A helical minibinder on the strands and loops of an S1 motif domain

The surface covered by the binder was a set of strands and adjoining loops on an S1 motif domain-containing protein from Alphaproteobacteria. It combined two phenylalanines and several aliphatic side chains with lysine, arginine and aspartate residues.

The target sequence was: MGPGGKVIREICESTGAKIDIDDDGTIKVAAVDNEAGQAAIDWVKSIVAEPELGVIYTGKVVKTVDFGAFVNFLGPRDGLVHISELLPGRVNKTTDVVKVDDEVKVKVIGFDDRGKVKLSMRLVDQETGADLEPEE

The starting binder, a helical design of 89 residues, was: GIIRRIKRLARRIRRAGGNRYIDMTIDALEDVLDGYDDEDIDEEFYEDSKSIIRSLIMLLKEDGGNAFAKELMELLEEFYEQYLKNVNN

Predicted structure:
Amino acid sequence: MGPGGKVIREICESTGAKIDIDDDGTIKVAAVDNEAGQAAIDWVKSIVAEPELGVIYTGKVVKTVDFGAFVNFLGPRDGLVHISELLPGRVNKTTDVVKVDDEVKVKVIGFDDRGKVKLSMRLVDQETGADLEPEE
Amino acid sequence: GIIRRIKRLARRIRRAGGNRYIDMTIDALEDVLDGYDDEDIDEEFYEDSKSIIRSLIMLLKEDGGNAFAKELMELLEEFYEQYLKNVNN
């Protein structure tokens, strides 16, 4: 747990919980109350969760570039919404559609060779969260 | 050719280390360039690739990678020249 150790320490400081993760993945939590303990557990789960193809997440735009937007959508994970995936139809500039700190709903549509996540906004109704193309 | 040289520079940039946005931008660049040769550079491919390359240059300058940014700007000029050869021939 190199980088994970720092994140675990931050969680402990933020929630007031003591967290220990065994080699088999068992999470042990000691906290001053149930709510703090559950918050710490939920936070750890979000860090270890793996993105799933076709699943919709709520994320936050963390950076925009000419070819799309980077969105933090699952714990520490960022994915790319390519400019062609921002809206149905043509988009001239990324910043015409989204800006940093926008909350957006994104569907995982693929992974690259290094496990980087490809995301789509155009396939998700941004108001309702509904999947606009649920089957292949 | 120019596409191969761009790919090679992208690998060097990744090996030198950077930030997560540089790394993800290199991934996007490799995706768009995959399967193309210099004679395949048409307007759409050129504009898509240019958009990613310019973004990478910007990110490198922000991260202090000015030498890599300069190399990439030179390759972008050569990329444009190859595109012009393709449309003029």

The structures and all changes in binding described here came from computation, and none was checked by measurement. Each trial altered the working design, meaning the best one found up to that point.

At the outset, the binder's second helix laid Y21, M24, T25 and A28 across a patch that included the target's V62, F67 and F70, and its third helix added I52 and S55. Salt bridges joined the binder to the target's K63, D78, R114, K116 and K118.

The first trial examined D31E, and the predicted result was a gain in binding over the starting design. Both the aspartate and the glutamate, on the second helix, formed a salt bridge with the target's K118. The extra methylene may have let the carboxylate reach the lysine with less strain. E31 was carried forward.

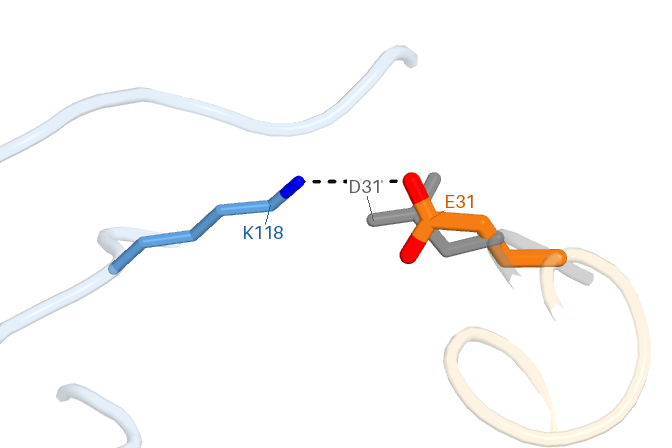
D31E is shown near the target's K118, with the old side chain in gray, the new one in orange and target residues in blue. Dashes in these pictures mark polar contacts in a single prediction; the text follows the consensus of the predictions, so the two can differ.

The second trial combined D27G and E31L, and amounted to a large predicted setback. The variant could not be placed reliably on the target. D27 had paired with the target's R114 and E31 with K118, so the second helix lost acids facing a basic region, while also acquiring a glycine, which tends to loosen helices. Either change could have been responsible, and neither was kept.

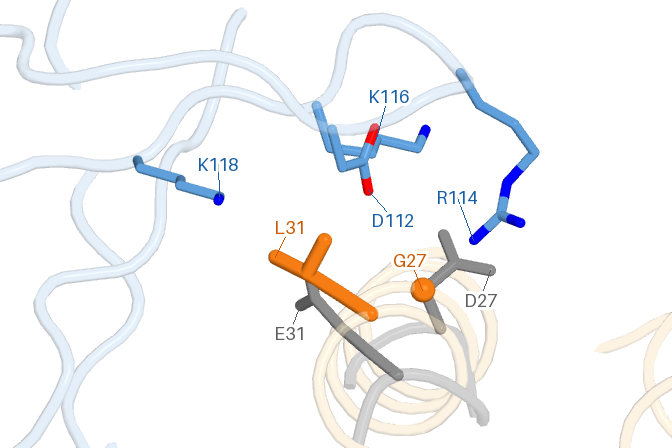
D27G and E31L are shown with the target's D112, R114, K116 and K118.

With R14Y, in the third trial, the binder was expected to hold the target much as before. R14, on the first helix, had placed its positive charge near the target's R114. Tyrosine rested against that arginine instead, and the binder's D27 came into contact with the target's D112. Removing the apparent repulsion brought no net benefit, so R14 stayed.

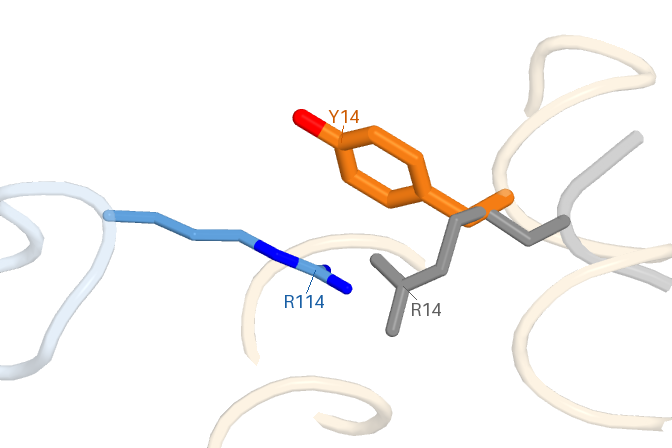
R14Y is shown with the target's R114.

As far as predicted binding went, the fourth trial's R14I and Y21K were severely detrimental. No dependable arrangement of the complex emerged. Since position 14 had already accepted tyrosine, suspicion fell more on Y21K, which replaced a ring lying against the target's V62, K63 and F70 with a positive charge near K63. The pairing left that inference untested, and both were discarded.

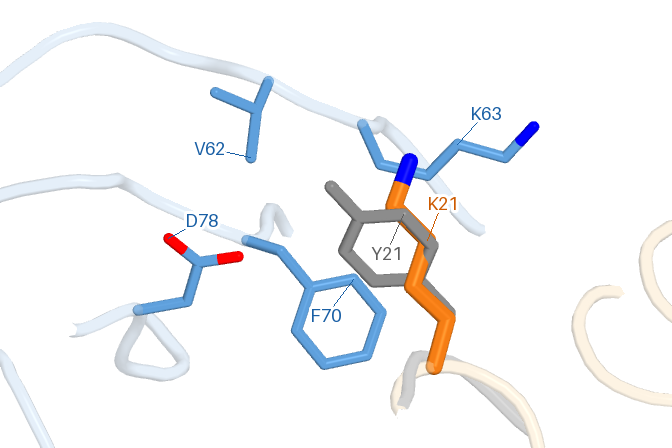
Y21K is shown on the earlier design's pose, with the target's V62, K63, F70 and D78.

The fifth trial tested R20K with S55Y, and the computed result was a heavy loss relative to the working design. R20, on the second helix, had formed a salt bridge with the target's D78. S55, on the third, had nestled against the target's V65 and F67 and hydrogen-bonded to the backbone of D66. Lysine preserved the charge, whereas tyrosine may have been too large for the serine's niche, but the variant had no trustworthy pose to settle the matter. It was set aside.

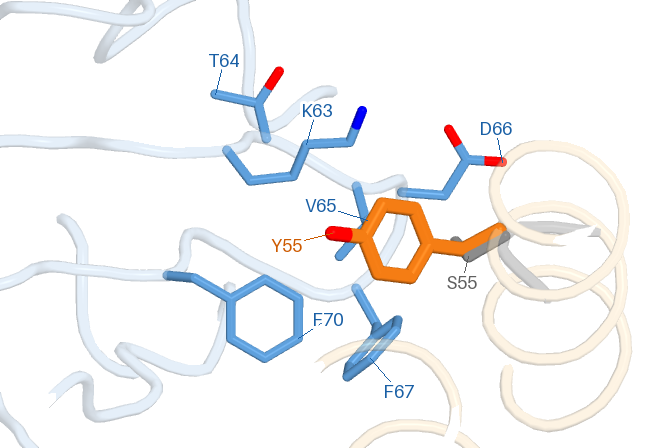
S55Y is shown on the earlier design's pose, with target residues including V65, D66, F67 and F70.

The sixth trial, Y21F, came out as a predicted improvement. Phenylalanine kept the tyrosine's contacts with the target's V62, K63 and F70. The ring was apparently the useful part, and omitting the hydroxyl may have lowered the cost of stripping water from it against a largely nonpolar patch. F21 joined E31 in the working design.

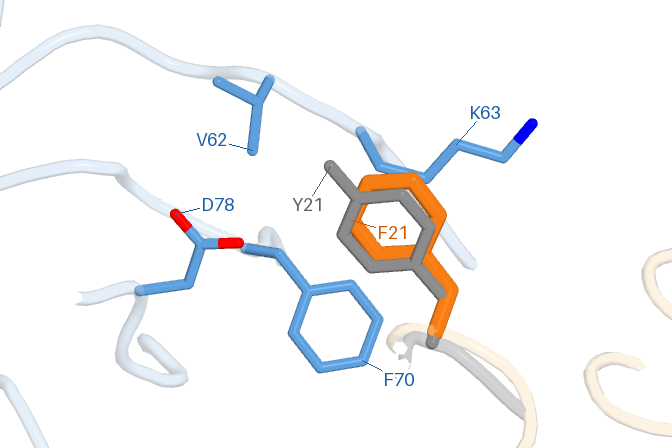
Y21F is shown with the target's V62, K63, F70 and D78.

With F21Q and D23N, in the seventh trial, the binder was expected to bind far less avidly. Its position on the target became uncertain. Glutamine replaced the aromatic ring with a polar amide, and asparagine removed the charge with which D23 had paired with the target's K116. Packing and charge pairing were thus altered together on the second helix, and their shares could not be separated. Neither change was retained.

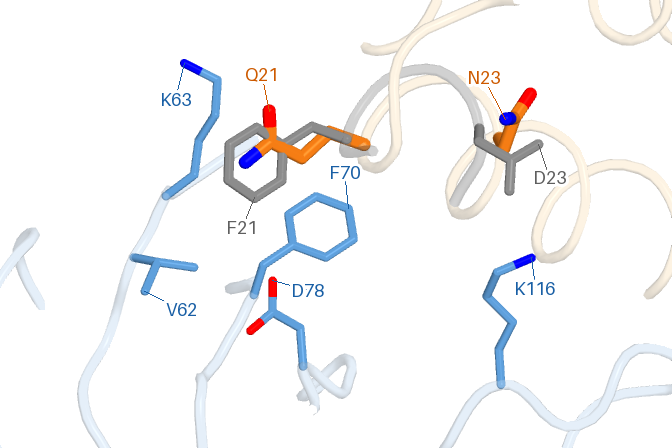
F21Q and D23N are shown with the target's V62, K63, F70, D78 and K116.

For binding to the target, the eighth trial's R54M was predicted to be detrimental. In the working design, R54 on the third helix formed a salt bridge with the target's D66, a loop residue that the uncharged methionine only grazed. A new bridge from the binder's E30 to the target's R114 did not make up the difference. This suggested that a positive partner for D66 was useful, and R54 remained.

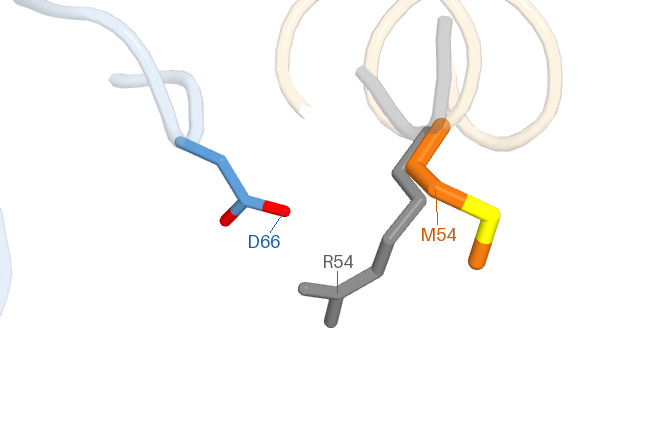
R54M is shown with the target's D66.

The ninth trial examined D27N with L59P, and the modelled result fell far below the working design. No convincing complex was obtained. Asparagine gave up the charge that D27 had presented to the target's R114 and K116. Proline replaced a leucine resting on the target's V65 and, lacking a backbone amide hydrogen, may have disrupted the third helix. The loss could not be assigned to either alone, and both were dropped.

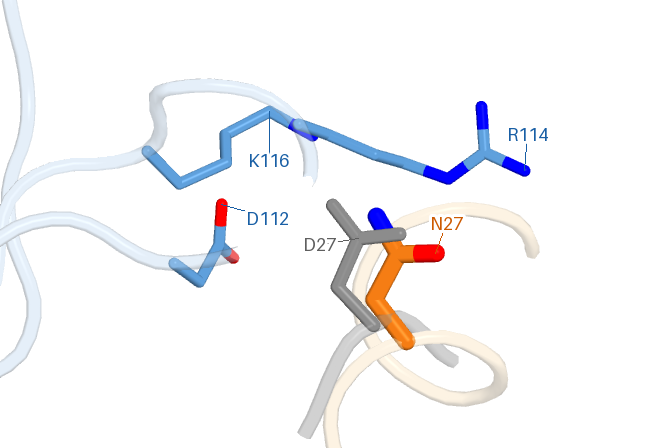
D27N is shown on the earlier design's pose, with the target's D112, R114 and K116.

In the tenth trial, R20Q, D27K and R54K together made for a major predicted setback. The binding geometry was left unresolved. Glutamine removed the positive partner of the target's D78, and lysine at 27 set a positive charge where an acid had faced the target's R114 and K116. R54K was milder, keeping a charge that could meet the target's D66. A poorer match of charges was a plausible cause, and the working design stood.

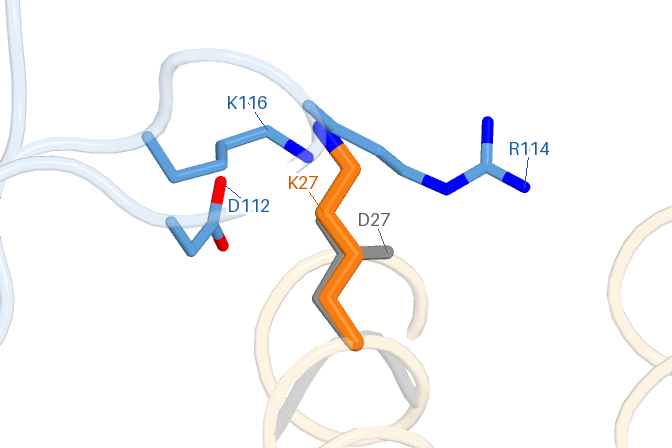
D27K is shown on the earlier design's pose, with the target's D112, R114 and K116.

With the eleventh trial's D23R, M24R and S51T, the binder was expected to grip the target much more weakly. It found no well-defined placement. D23R reversed a charge facing the target's K116, and M24R put another positive group where methionine had fitted among the target's F70, D78, G79 and K116. These seemed likelier causes than S51T, at a third-helix position that only brushed the target's D66 and F67. All were abandoned.

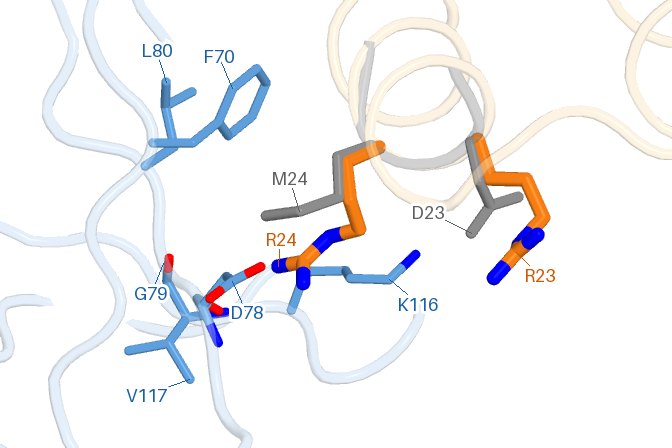
M24R and D23R are shown on the earlier design's pose, with target residues including F70, D78, L80 and K116.

As far as computed binding went, T25S and D27S in the twelfth trial were beneficial. The smaller S25 still lay against the target's F67. S27 made only glancing contact with the target's D112, R114 and K116, giving up the aspartate's salt bridges but also its like-charge approach to D112, while the binder's E30 paired with R114. That trade may have helped, although neither serine was tested alone. An acid at 27 was therefore dispensable in this setting, which cautioned against blaming earlier losses simply on its removal. Both serines were carried forward.

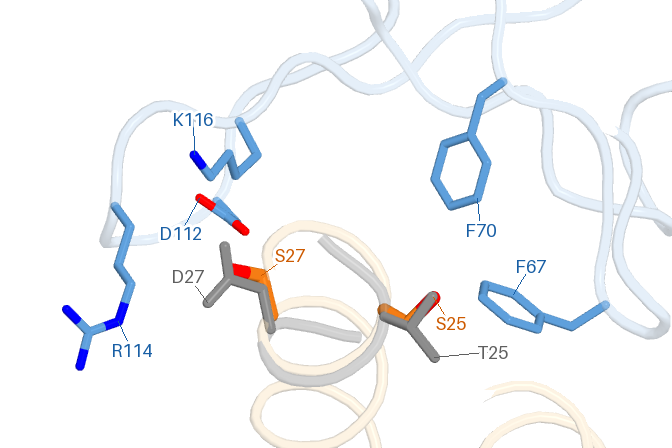
D27S and T25S are shown with the target's F67, F70, D112, R114 and K116.

The thirteenth trial examined I26V, and the prediction was parity with the working design. Although position 26 lay on the second helix between the new serines, neither isoleucine nor valine made lasting contact with the target. Shortening it apparently mattered little, and I26 was kept.

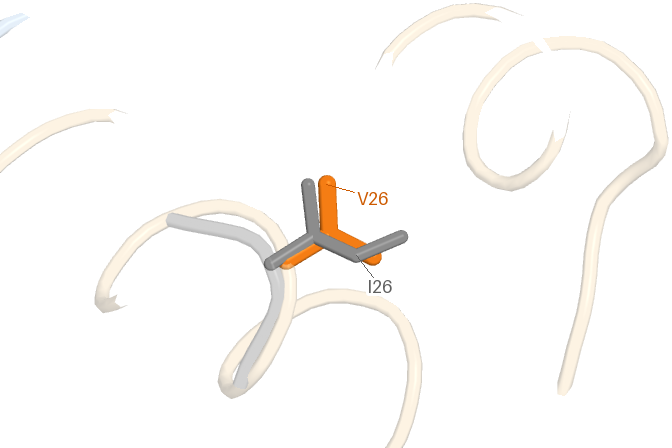
I26V is shown, with no target residue close enough to draw.

The fourteenth trial, I2L, amounted to a neutral change in predicted binding. It exchanged one hydrophobic isomer for another at the start of the first helix, where neither engaged the target. The working design was left as it was.

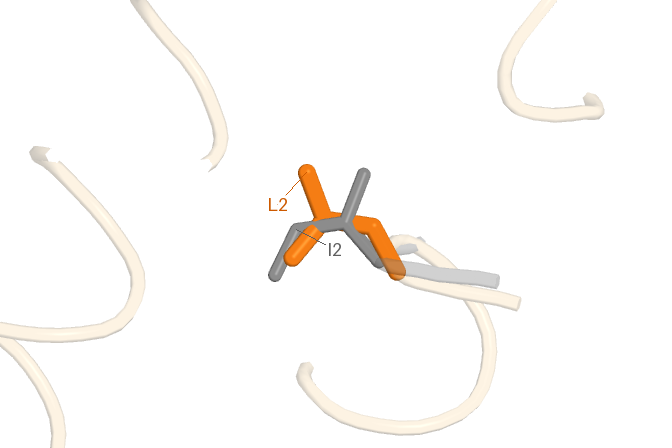
I2L is shown, with no target residue near enough to appear.

With G18D and S51A, in the fifteenth trial, the binder was expected to bind about as well as before. Loop position 18 stayed clear of the target, and alanine at 51 skimmed the target's D66 and F67 just as serine had. The serine hydroxyl seemed to contribute little, and the pair was not adopted.

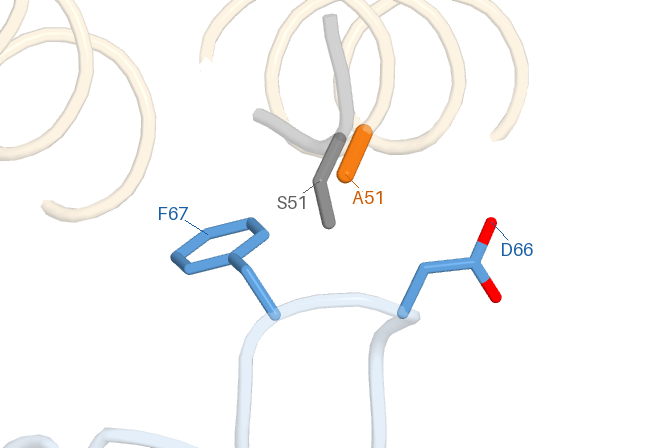
S51A is shown with the target's D66 and F67.

For predicted binding, the sixteenth trial's E31D, R54I and E62F were strongly detrimental. The variant could not be seated with any assurance. E31D undid the earlier gain opposite the target's K118, and R54I removed an arginine that by then only grazed the target's D66. E62F eliminated the third helix's salt bridge to the target's K63. Since the starting design had bound in the model with D31, that reversal alone seemed an insufficient explanation. None was kept.

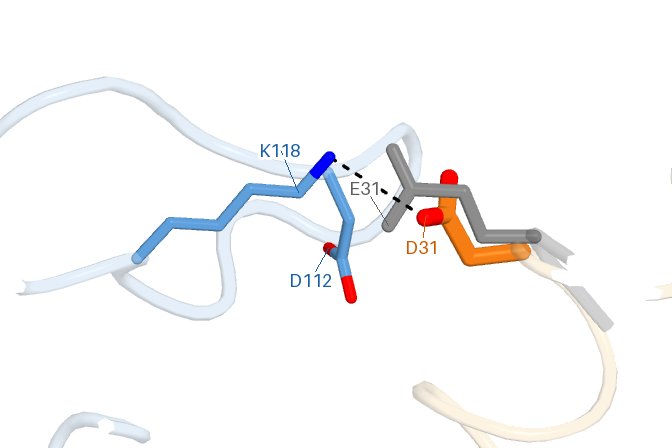
E31D is shown with the target's D112 and K118.

The seventeenth trial tested M24R with S25Q, and the computed result was a steep loss. No reliable bound structure was found. Arginine again displaced the methionine lying against the target's F70, D78 and K116, and glutamine added bulk beside the target's F67. Both variants containing R24 had fared badly, consistent with a site that disfavored a buried charge, though neither isolated it. The working design was unchanged.

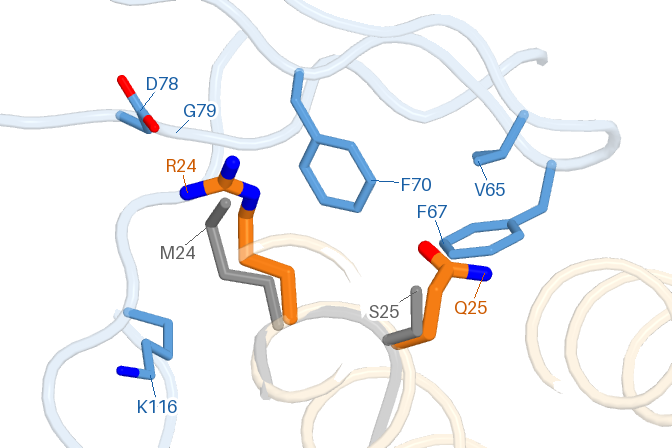
M24R and S25Q are shown on the earlier design's pose, with target residues including F67, F70, D78 and K116.

In the eighteenth trial, G18D, D34K and M58R added up to a predicted improvement. None of the original residues had held a steady contact with the target. K34, in a binder loop, now formed a salt bridge with the target's D113, and R58, on the third helix, formed one with the target's D66. D18 remained out of contact and had earlier been part of a neutral pair. The new bridges were thus the likelier source of the gain, in unknown proportions. All three substitutions entered the working design.

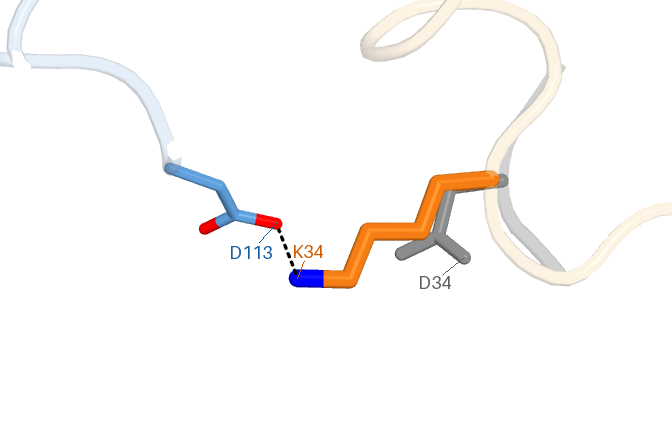
D34K is shown with the target's D113.

With D23P, A28F and E30L, in the nineteenth trial, the binder was expected to bind much less avidly. F28 kept alanine's contact with the target's F67 and reached its L80 and H82, and the binder's M24 gained contact with the target's G79 and L80. However, P23 and L30 lost the salt bridges to the target's K116 and R114, and the bridge from the binder's K34 to D113 disappeared too. The added packing apparently could not offset these losses, or any strain from proline in the second helix. The variant was not retained.

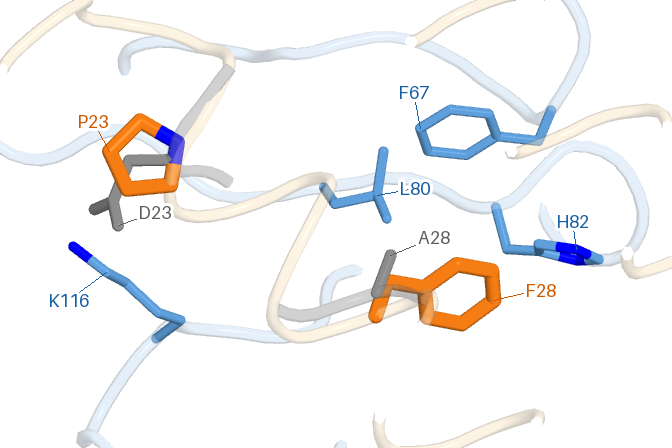
A28F and D23P are shown with the target's F67, L80, H82 and K116.

The best design overall was that of the eighteenth trial, carrying G18D, Y21F, T25S, D27S, D31E, D34K and M58R. It was predicted to bind far better than the starting design, through a confidently modelled interface.

Its sequence was: GIIRRIKRLARRIRRAGDNRFIDMSISALEEVLKGYDDEDIDEEFYEDSKSIIRSLIRLLKEDGGNAFAKELMELLEEFYEQYLKNVNN

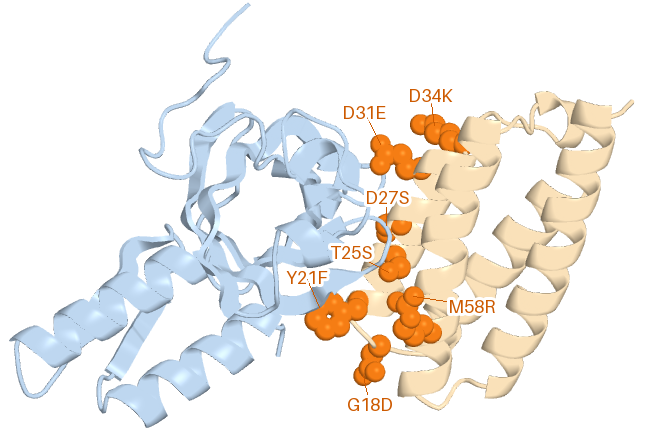
The whole final complex is shown with the target in pale blue, the binder in pale orange and side chains that differ from the start as orange spheres.

Taken together, the predictions favored a closely fitted, largely nonpolar center. On the binder, this meant phenylalanine at 21 against the target's V62, K63 and F70, and methionine at 24 against F70. The target's F67 was covered by the binder's small S25, A28 and S55 together with I52, and S55 also hydrogen-bonded to the target's backbone at D66. A small, neutral serine suited binder position 27, at least alongside S25.

Around that center, the predictions favored complementary charges. Acids at binder positions 23, 30, 31 and 62 met the target's K116, R114, K118 and K63, respectively, with glutamate preferred to aspartate at 31. Basic residues at binder positions 20, 34 and 58 met the target's D78, D113 and D66. The changes tried at binder positions 2, 14, 18, 26 and 51 offered no demonstrable benefit.

The predictions argued against charged or polar replacements at binder positions 21 and 24, bulky residues beside the target's F67, proline in the contacting helices, and leaving the target's charges unpartnered or facing their own kind. Most of these cautions rested on combined substitutions, so they described patterns to avoid rather than the cost of any single residue.